The target is a polyketide cyclase from Eubacteriales.

Target sequence: MIVLEIDSVKEFMQHMFQGSMFDRFHLRSCEVTTFATFHIDGRCFDDWFDSDEKRTDETGLVTWNMMKTFVFSWIKGNKVPQKMLFDFCHYMPNGDVGSIQIRYEKEKLQFVTGYMQKEFSLDKKGQEAWDDNCLQFIKKHEIISTQL

Starting nanobody, numbered sequentially along the chain: EVQLVESGGRLVRTGGSLRLSCAASGSTISTYPVGWFRQAPGKEREVVALISSSGDVTWHADFVKGRFTISRDNAKNTVYLQMNSLKPEDTAVYYCAAGFFYSIMDYWGQGTQVTVSS

Co-folded model of the target and the binder:
Amino acid sequence: MIVLEIDSVKEFMQHMFQGSMFDRFHLRSCEVTTFATFHIDGRCFDDWFDSDEKRTDETGLVTWNMMKTFVFSWIKGNKVPQKMLFDFCHYMPNGDVGSIQIRYEKEKLQFVTGYMQKEFSLDKKGQEAWDDNCLQFIKKHEIISTQL
Amino acid sequence: EVQLVESGGRLVRTGGSLRLSCAASGSTISTYPVGWFRQAPGKEREVVALISSSGDVTWHADFVKGRFTISRDNAKNTVYLQMNSLKPEDTAVYYCAAGFFYSIMDYWGQGTQVTVSS
Repeated sequence: MIVLEIDSVKEFMQHMFQGSMFDRFHLRSCEVTTFATFHIDGRCFDDWFDSDEKRTDETGLVTWNMMKTFVFSWIKGNKVPQKMLFDFCHYMPNGDVGSIQIRYEKEKLQFVTGYMQKEFSLDKKGQEAWDDNCLQFIKKHEIISTQL
Repeated sequence: EVQLVESGGRLVRTGGSLRLSCAASGSTISTYPVGWFRQAPGKEREVVALISSSGDVTWHADFVKGRFTISRDNAKNTVYLQMNSLKPEDTAVYYCAAGFFYSIMDYWGQGTQVTVSS
């Protein structure tokens, strides 16, 4: 697990909502607190879609691209949310799950990695590769951060 | 930007061996996980093998386990697929791809044809 404090909240939010940085990630959950708390549980009901629109995605989860305009409508304007939590994930072919949590509270924005092994193992190479992939992903987008 | 070029695809007999190469240019590949994918005519593209940026972590699909081995040489900016005990069902166009996340690869090669005859 690594924790990055993001230097520019505004620039990072532009990558998430106006850019495409997270568009193809699955979203397990999203919570935004303004005058109320808004929550998405990330579940995608594929039977809703017509047969010509049907997705081949077996995760049962929405993508960020599907949800970002709805979530943006909760936070647009001059007021800053009290709290935001986004739980992005990526399924590995071996069944392991890599995660990225975006946490905003008290004017601080954190990028937090996680890794869940499908089967218990003392081998941490998968988790270490995930953490390094996430670090390189941040660097590719030229996002300034401090590792805590 | 990374540019990927596959090579080494050819006609081989059942039971034969072949080594595919994926040469990268424009930037180093050493920071990227890389995968080999294949697509047979009329079928969807499927993942064959994956390798971490360091080469320490690999994954191979069950249909190629024990027969194919992915490897990389970061000094040569190249990734390989060693293909042994080839079967007619391995006939496909083979692609290499690079990206930090397996199902959302950023860079793709144009592919190299592998044909396995009876």

All structures and binding effects here are predicted by computer, and none is measured in a lab.

The first candidate, D56S in CDR2, ranks lower than the starting nanobody. Aspartate and serine both only graze the target's K125, so the local contact doesn't explain the drop. Over in CDR3, the binder's Y102 and I104 lose their backbone hydrogen bonds to target H90 and R24, which may account for it. The starting sequence remains the working design.

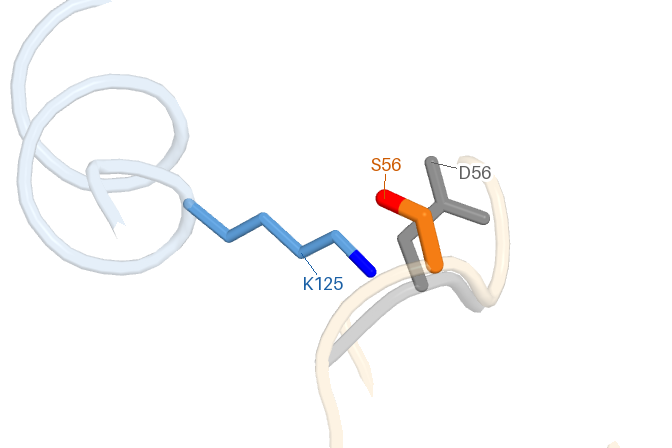
D56S beside target K125, with the old side chain in gray, the new one in orange and the target in blue. Throughout, dashed lines are the polar contacts of just the one model drawn; the text counts only contacts that most of the models share.

T31I, in CDR1, is expected to help. Threonine hardly reaches Q136 on a target helix, whereas isoleucine packs against it. Isoleucine keeps threonine's branch at the beta carbon but is larger and nonpolar, which plausibly suits the aliphatic part of the glutamine. The substitution joins the working design.

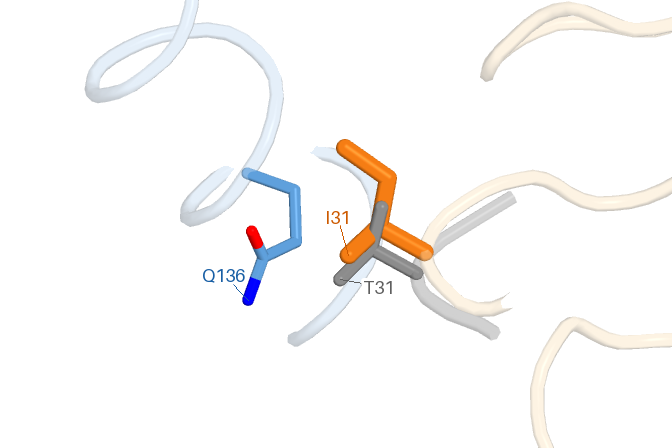
T31I next to target Q136.

With F101Y in CDR3, the candidate ranks far lower. The phenylalanine sits among target F25, H90, W130, C134 and F137, a largely aromatic pocket. The tyrosine version cannot be placed reliably on the target, so there are no new contacts to interpret. A likely problem is the cost of burying a hydroxyl without a good hydrogen-bond partner. F101 stays.

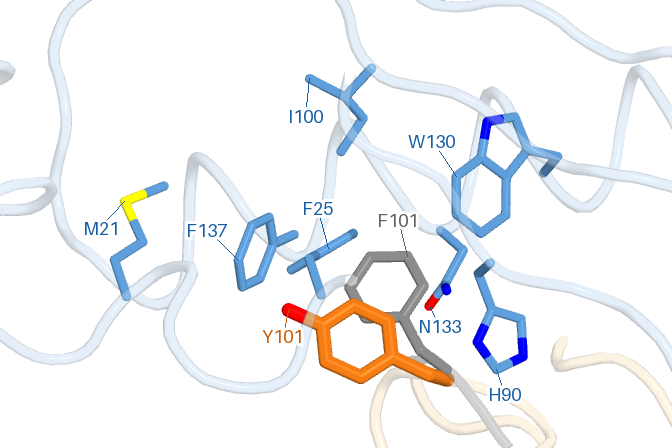
F101Y among target residues including F25, H90, W130 and F137.

The same substitution one position earlier, F100Y, is expected to hurt badly. Either ring lies against target Q136, F137 and K140, and the backbone hydrogen bond to target N133 survives. What disappears is the packing against N133, along with the backbone bond from binder I104 to target R24. The hydroxyl may nudge the loop out of position, though these changes are modest for so large a drop. F100 is kept.

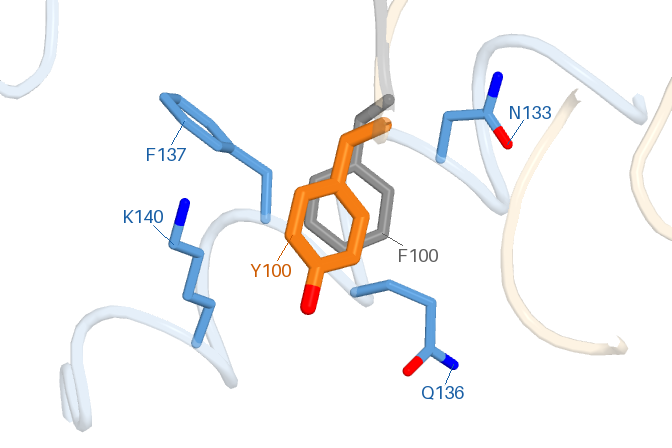
F100Y with target N133, Q136, F137 and K140.

V57D in CDR2 ranks far below the working design. Valine rests against target K125, while the aspartate candidate has no trustworthy binding pose. An acid beside a lysine can look attractive, but the valine probably uses the lysine's hydrocarbon stem, a poor partner for a carboxylate. The substitution is dropped.

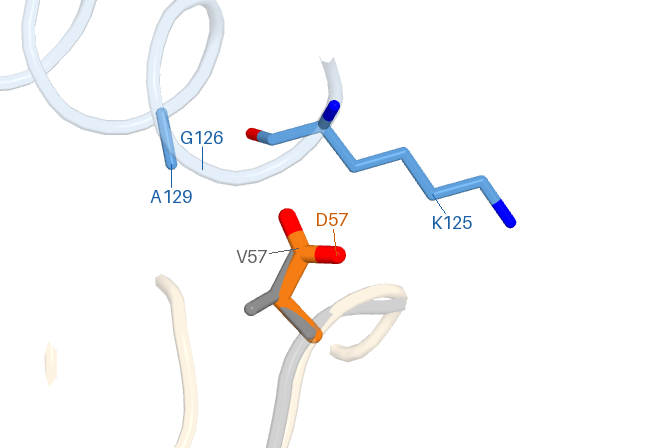
V57D laid onto the earlier design's pose, near target K125, G126 and A129.

Back in CDR1, I31L is expected to hurt a great deal. Isoleucine packs against target Q136, and leucine only brushes it. Since the two are isomers, shape is the likely issue: leucine branches one carbon farther from the backbone and may sit differently in the loop. The working design keeps I31.

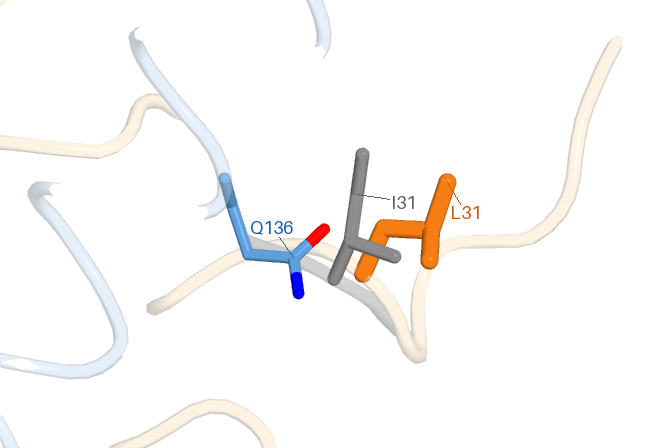
I31L next to target Q136.

I104M in CDR3 ranks higher. Both residues make a backbone hydrogen bond to target R24 and pack against R24 and F25, so the contacts alone don't explain the gain. Methionine is unbranched and flexible, and it may settle more comfortably onto that surface while staying nonpolar. M104 is carried forward alongside I31.

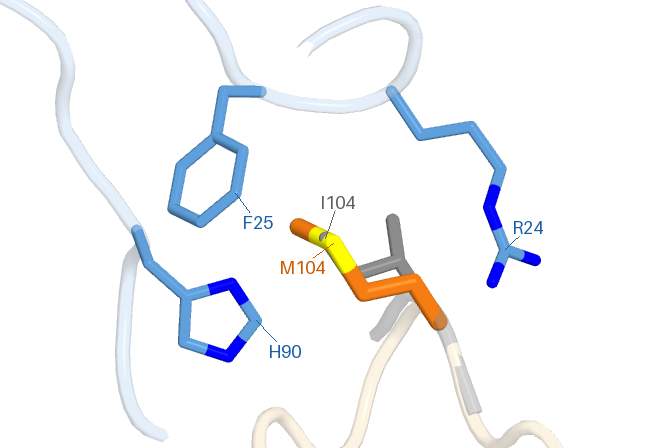
I104M with target R24, F25 and H90.

The candidate carrying Y102R ranks much lower. Tyrosine lies along target H90, M92 and P93, with a backbone hydrogen bond to H90 and a hydrogen bond to the backbone of target Y91. Arginine retains only the Y91 bond and the P93 packing. Binder S103 gains a backbone bond to target R24, but M104 and D106 lose their polar links to that residue, and binder P33 comes off target N133. A flat ring probably seats CDR3 on this strand better than a flexible, charged chain does. Y102 remains.

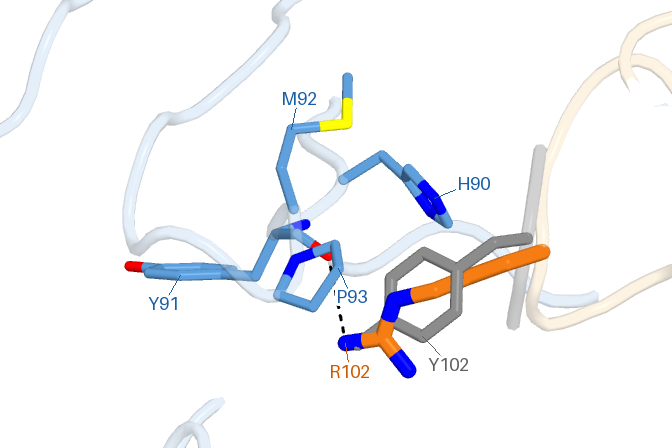
Y102R along target H90, Y91, M92 and P93.

F101W is expected to hurt severely. Tryptophan keeps phenylalanine's contacts with target F25, H90, W130 and F137 and also reaches C134. Meanwhile, target K140 trades its salt bridge with binder D106 for one with binder E1. Touching more of a pocket need not mean fitting it better, and the larger ring may crowd this one. Phenylalanine is retained.

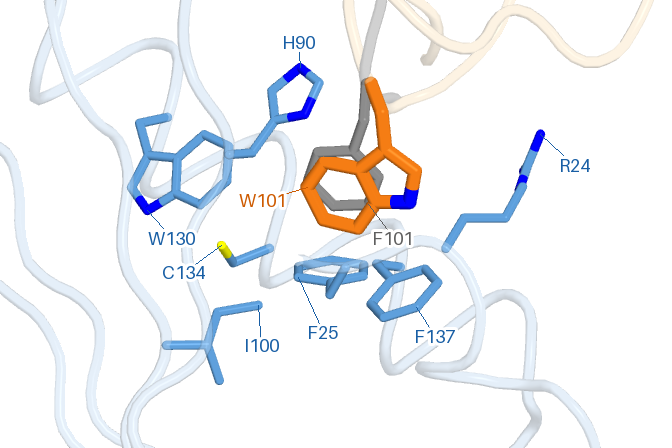
F101W among target residues including F25, H90, W130, C134 and F137.

M104Q ranks far lower. Glutamine still lies against target R24 and F25, but the backbone hydrogen bond to R24 gives way to a bond with the backbone of target M21. Glutamine is about as long as methionine, so polarity is the likely culprit: the new bond may not repay the cost of stripping water from an amide. M104 stays.

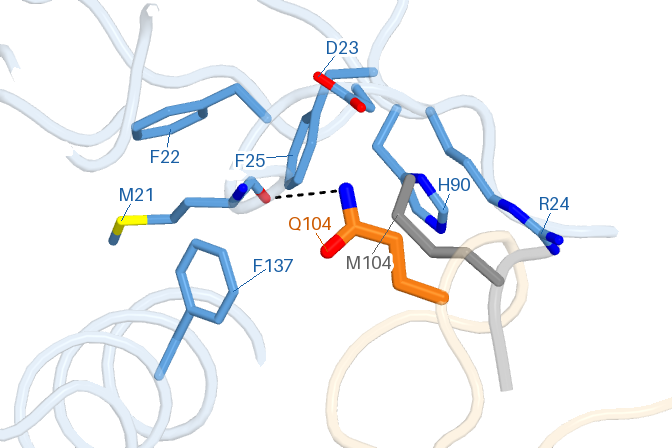
M104Q with nearby target residues, including M21, R24 and F25.

I31V leaves the ranking about level, and the working design keeps isoleucine. Valine makes only glancing contact with target Q136, just as leucine does, so weaker packing there cannot by itself explain leucine's large drop. Taken together, the variants suggest a preference for a side chain that is both nonpolar and beta-branched. Threonine and leucine each have just one of those properties.

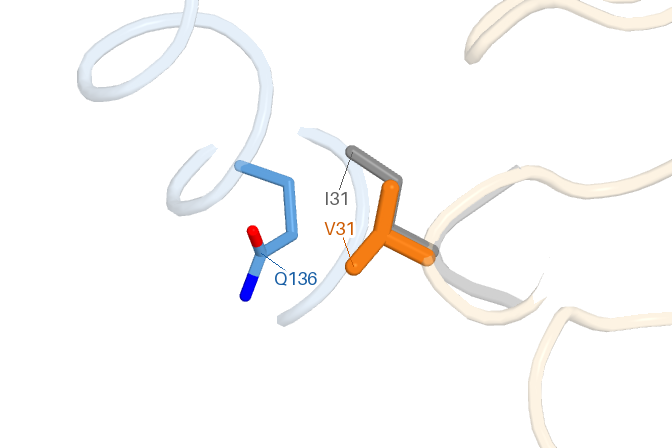
I31V next to target Q136.

In CDR2, V57W is expected to help. Valine packs only against target K125, while tryptophan extends across M92 and G126 as well. Elsewhere, binder V47 meets target P93, Y102 gains a hydrogen bond to target N133, and S103's bond to target H90 becomes a backbone one. Binder F100 and Y102 give up packing against N133 and H90, respectively. The broad ring plausibly covers surface that valine cannot reach, and a preference for nonpolar contact would also fit the aspartate result. W57 enters the working design.

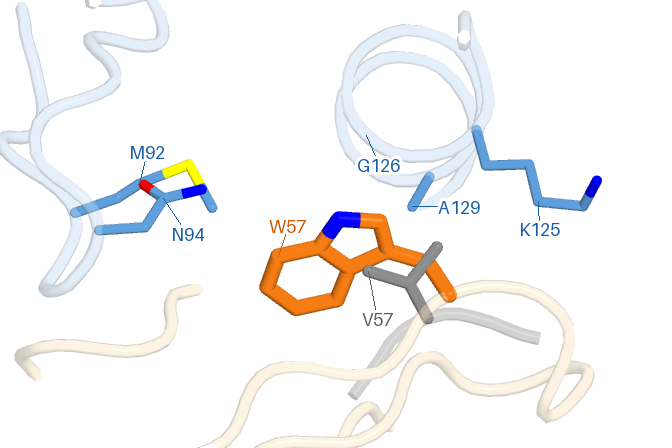
V57W with target M92, N94, K125, G126 and A129.

D56N is expected to make little difference. Asparagine, like aspartate, only skims target K125. The negative charge therefore seems dispensable, and serine's earlier drop may have more to do with side-chain size or loop shape. D56 is left in place.

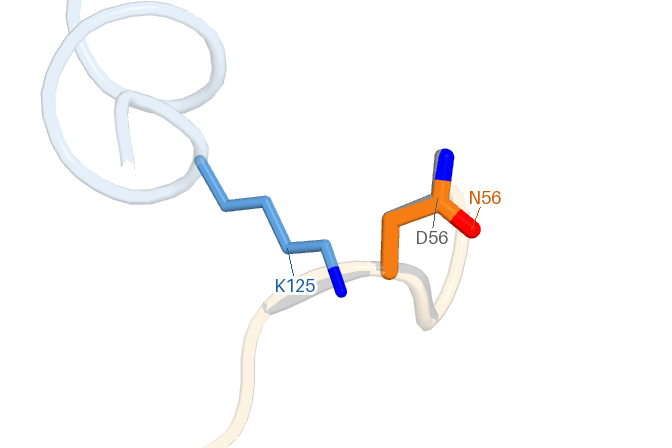
D56N beside target K125.

D106A in CDR3 ranks about the same as the working design and is not adopted. Aspartate forms a salt bridge with target R24, whereas alanine has no lasting contact. Binder S103 picks up a backbone bond to R24 and rearranges its bond to target H90, while the V47 contact with target P93 and the Y102 bond to target N133 are lost. The salt bridge may be worth little, as is common near solvent, or S103 may compensate.

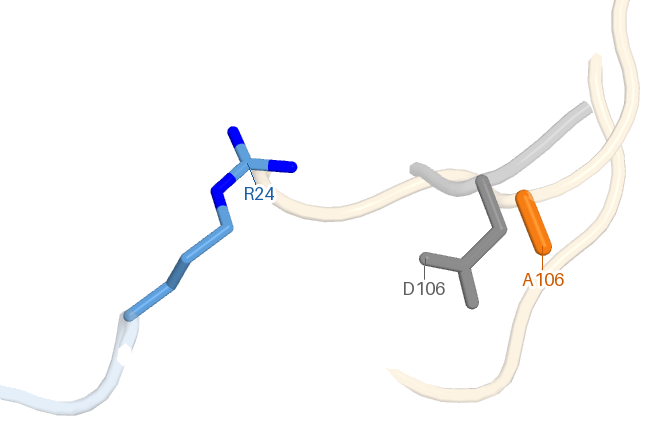
D106A beside target R24.

F101N ranks lower, so phenylalanine stays. Asparagine gives up the packing against target F25, H90, W130 and F137 and merely grazes H90, Y91 and M92. The neighboring binder residue F100 moves onto F25, H90 and W130, leaving target Q136 and K140, and binder V47 loses target P93. F100 appears to fill the vacated pocket at the expense of its own site. That might explain why the drop is milder than with tyrosine or tryptophan, although those are compared with earlier working designs.

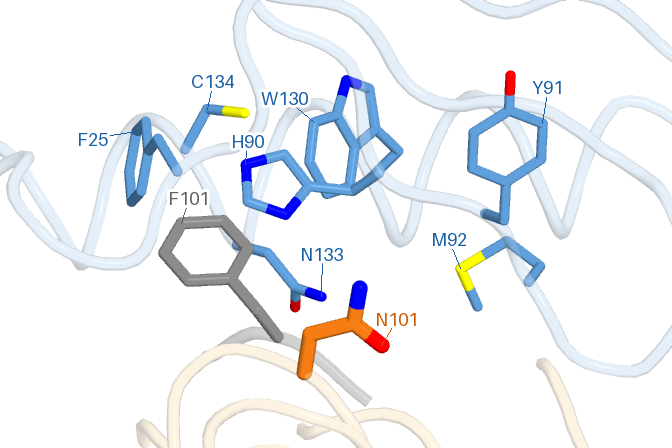
F101N among target residues including F25, H90, Y91, M92 and W130.

The best design overall combines T31I, V57W and I104M. It ranks far higher than the starting nanobody, and its interface is predicted with confidence.

Final sequence: EVQLVESGGRLVRTGGSLRLSCAASGSTISIYPVGWFRQAPGKEREVVALISSSGDWTWHADFVKGRFTISRDNAKNTVYLQMNSLKPEDTAVYYCAAGFFYSMMDYWGQGTQVTVSS

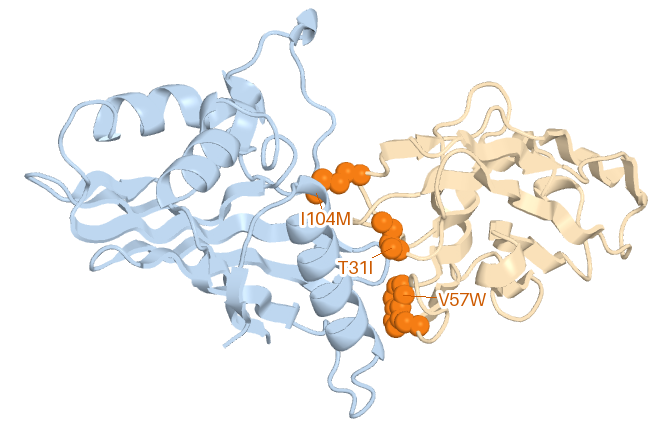
The whole final complex, with the target in pale blue, the binder in pale orange and the side chains changed by T31I, V57W and I104M as orange spheres.

For this target, the predictions favor an aromatic CDR3 at the center of the interface. Binder F101 fills the pocket formed by target F25, H90, W130 and F137, binder F100 lies on the helix at Q136, F137 and K140, and binder Y102 follows the strand from H90 to M92. Backbone hydrogen bonds to target N133, H90 and R24 appear to hold the loop in place.

Around that core, they favor nonpolar side chains of suitable shape: methionine at binder position 104 against target R24 and F25, tryptophan at 57 over target M92, K125 and G126, and isoleucine or valine at 31 near target Q136. The charges at binder positions 56 and 106 look optional, although serine at 56 is disfavored. The binder changes they argue against are a hydroxyl on either phenylalanine, a larger ring or a small polar residue at 101, arginine at 102, glutamine at 104, aspartate at 57 and leucine at 31.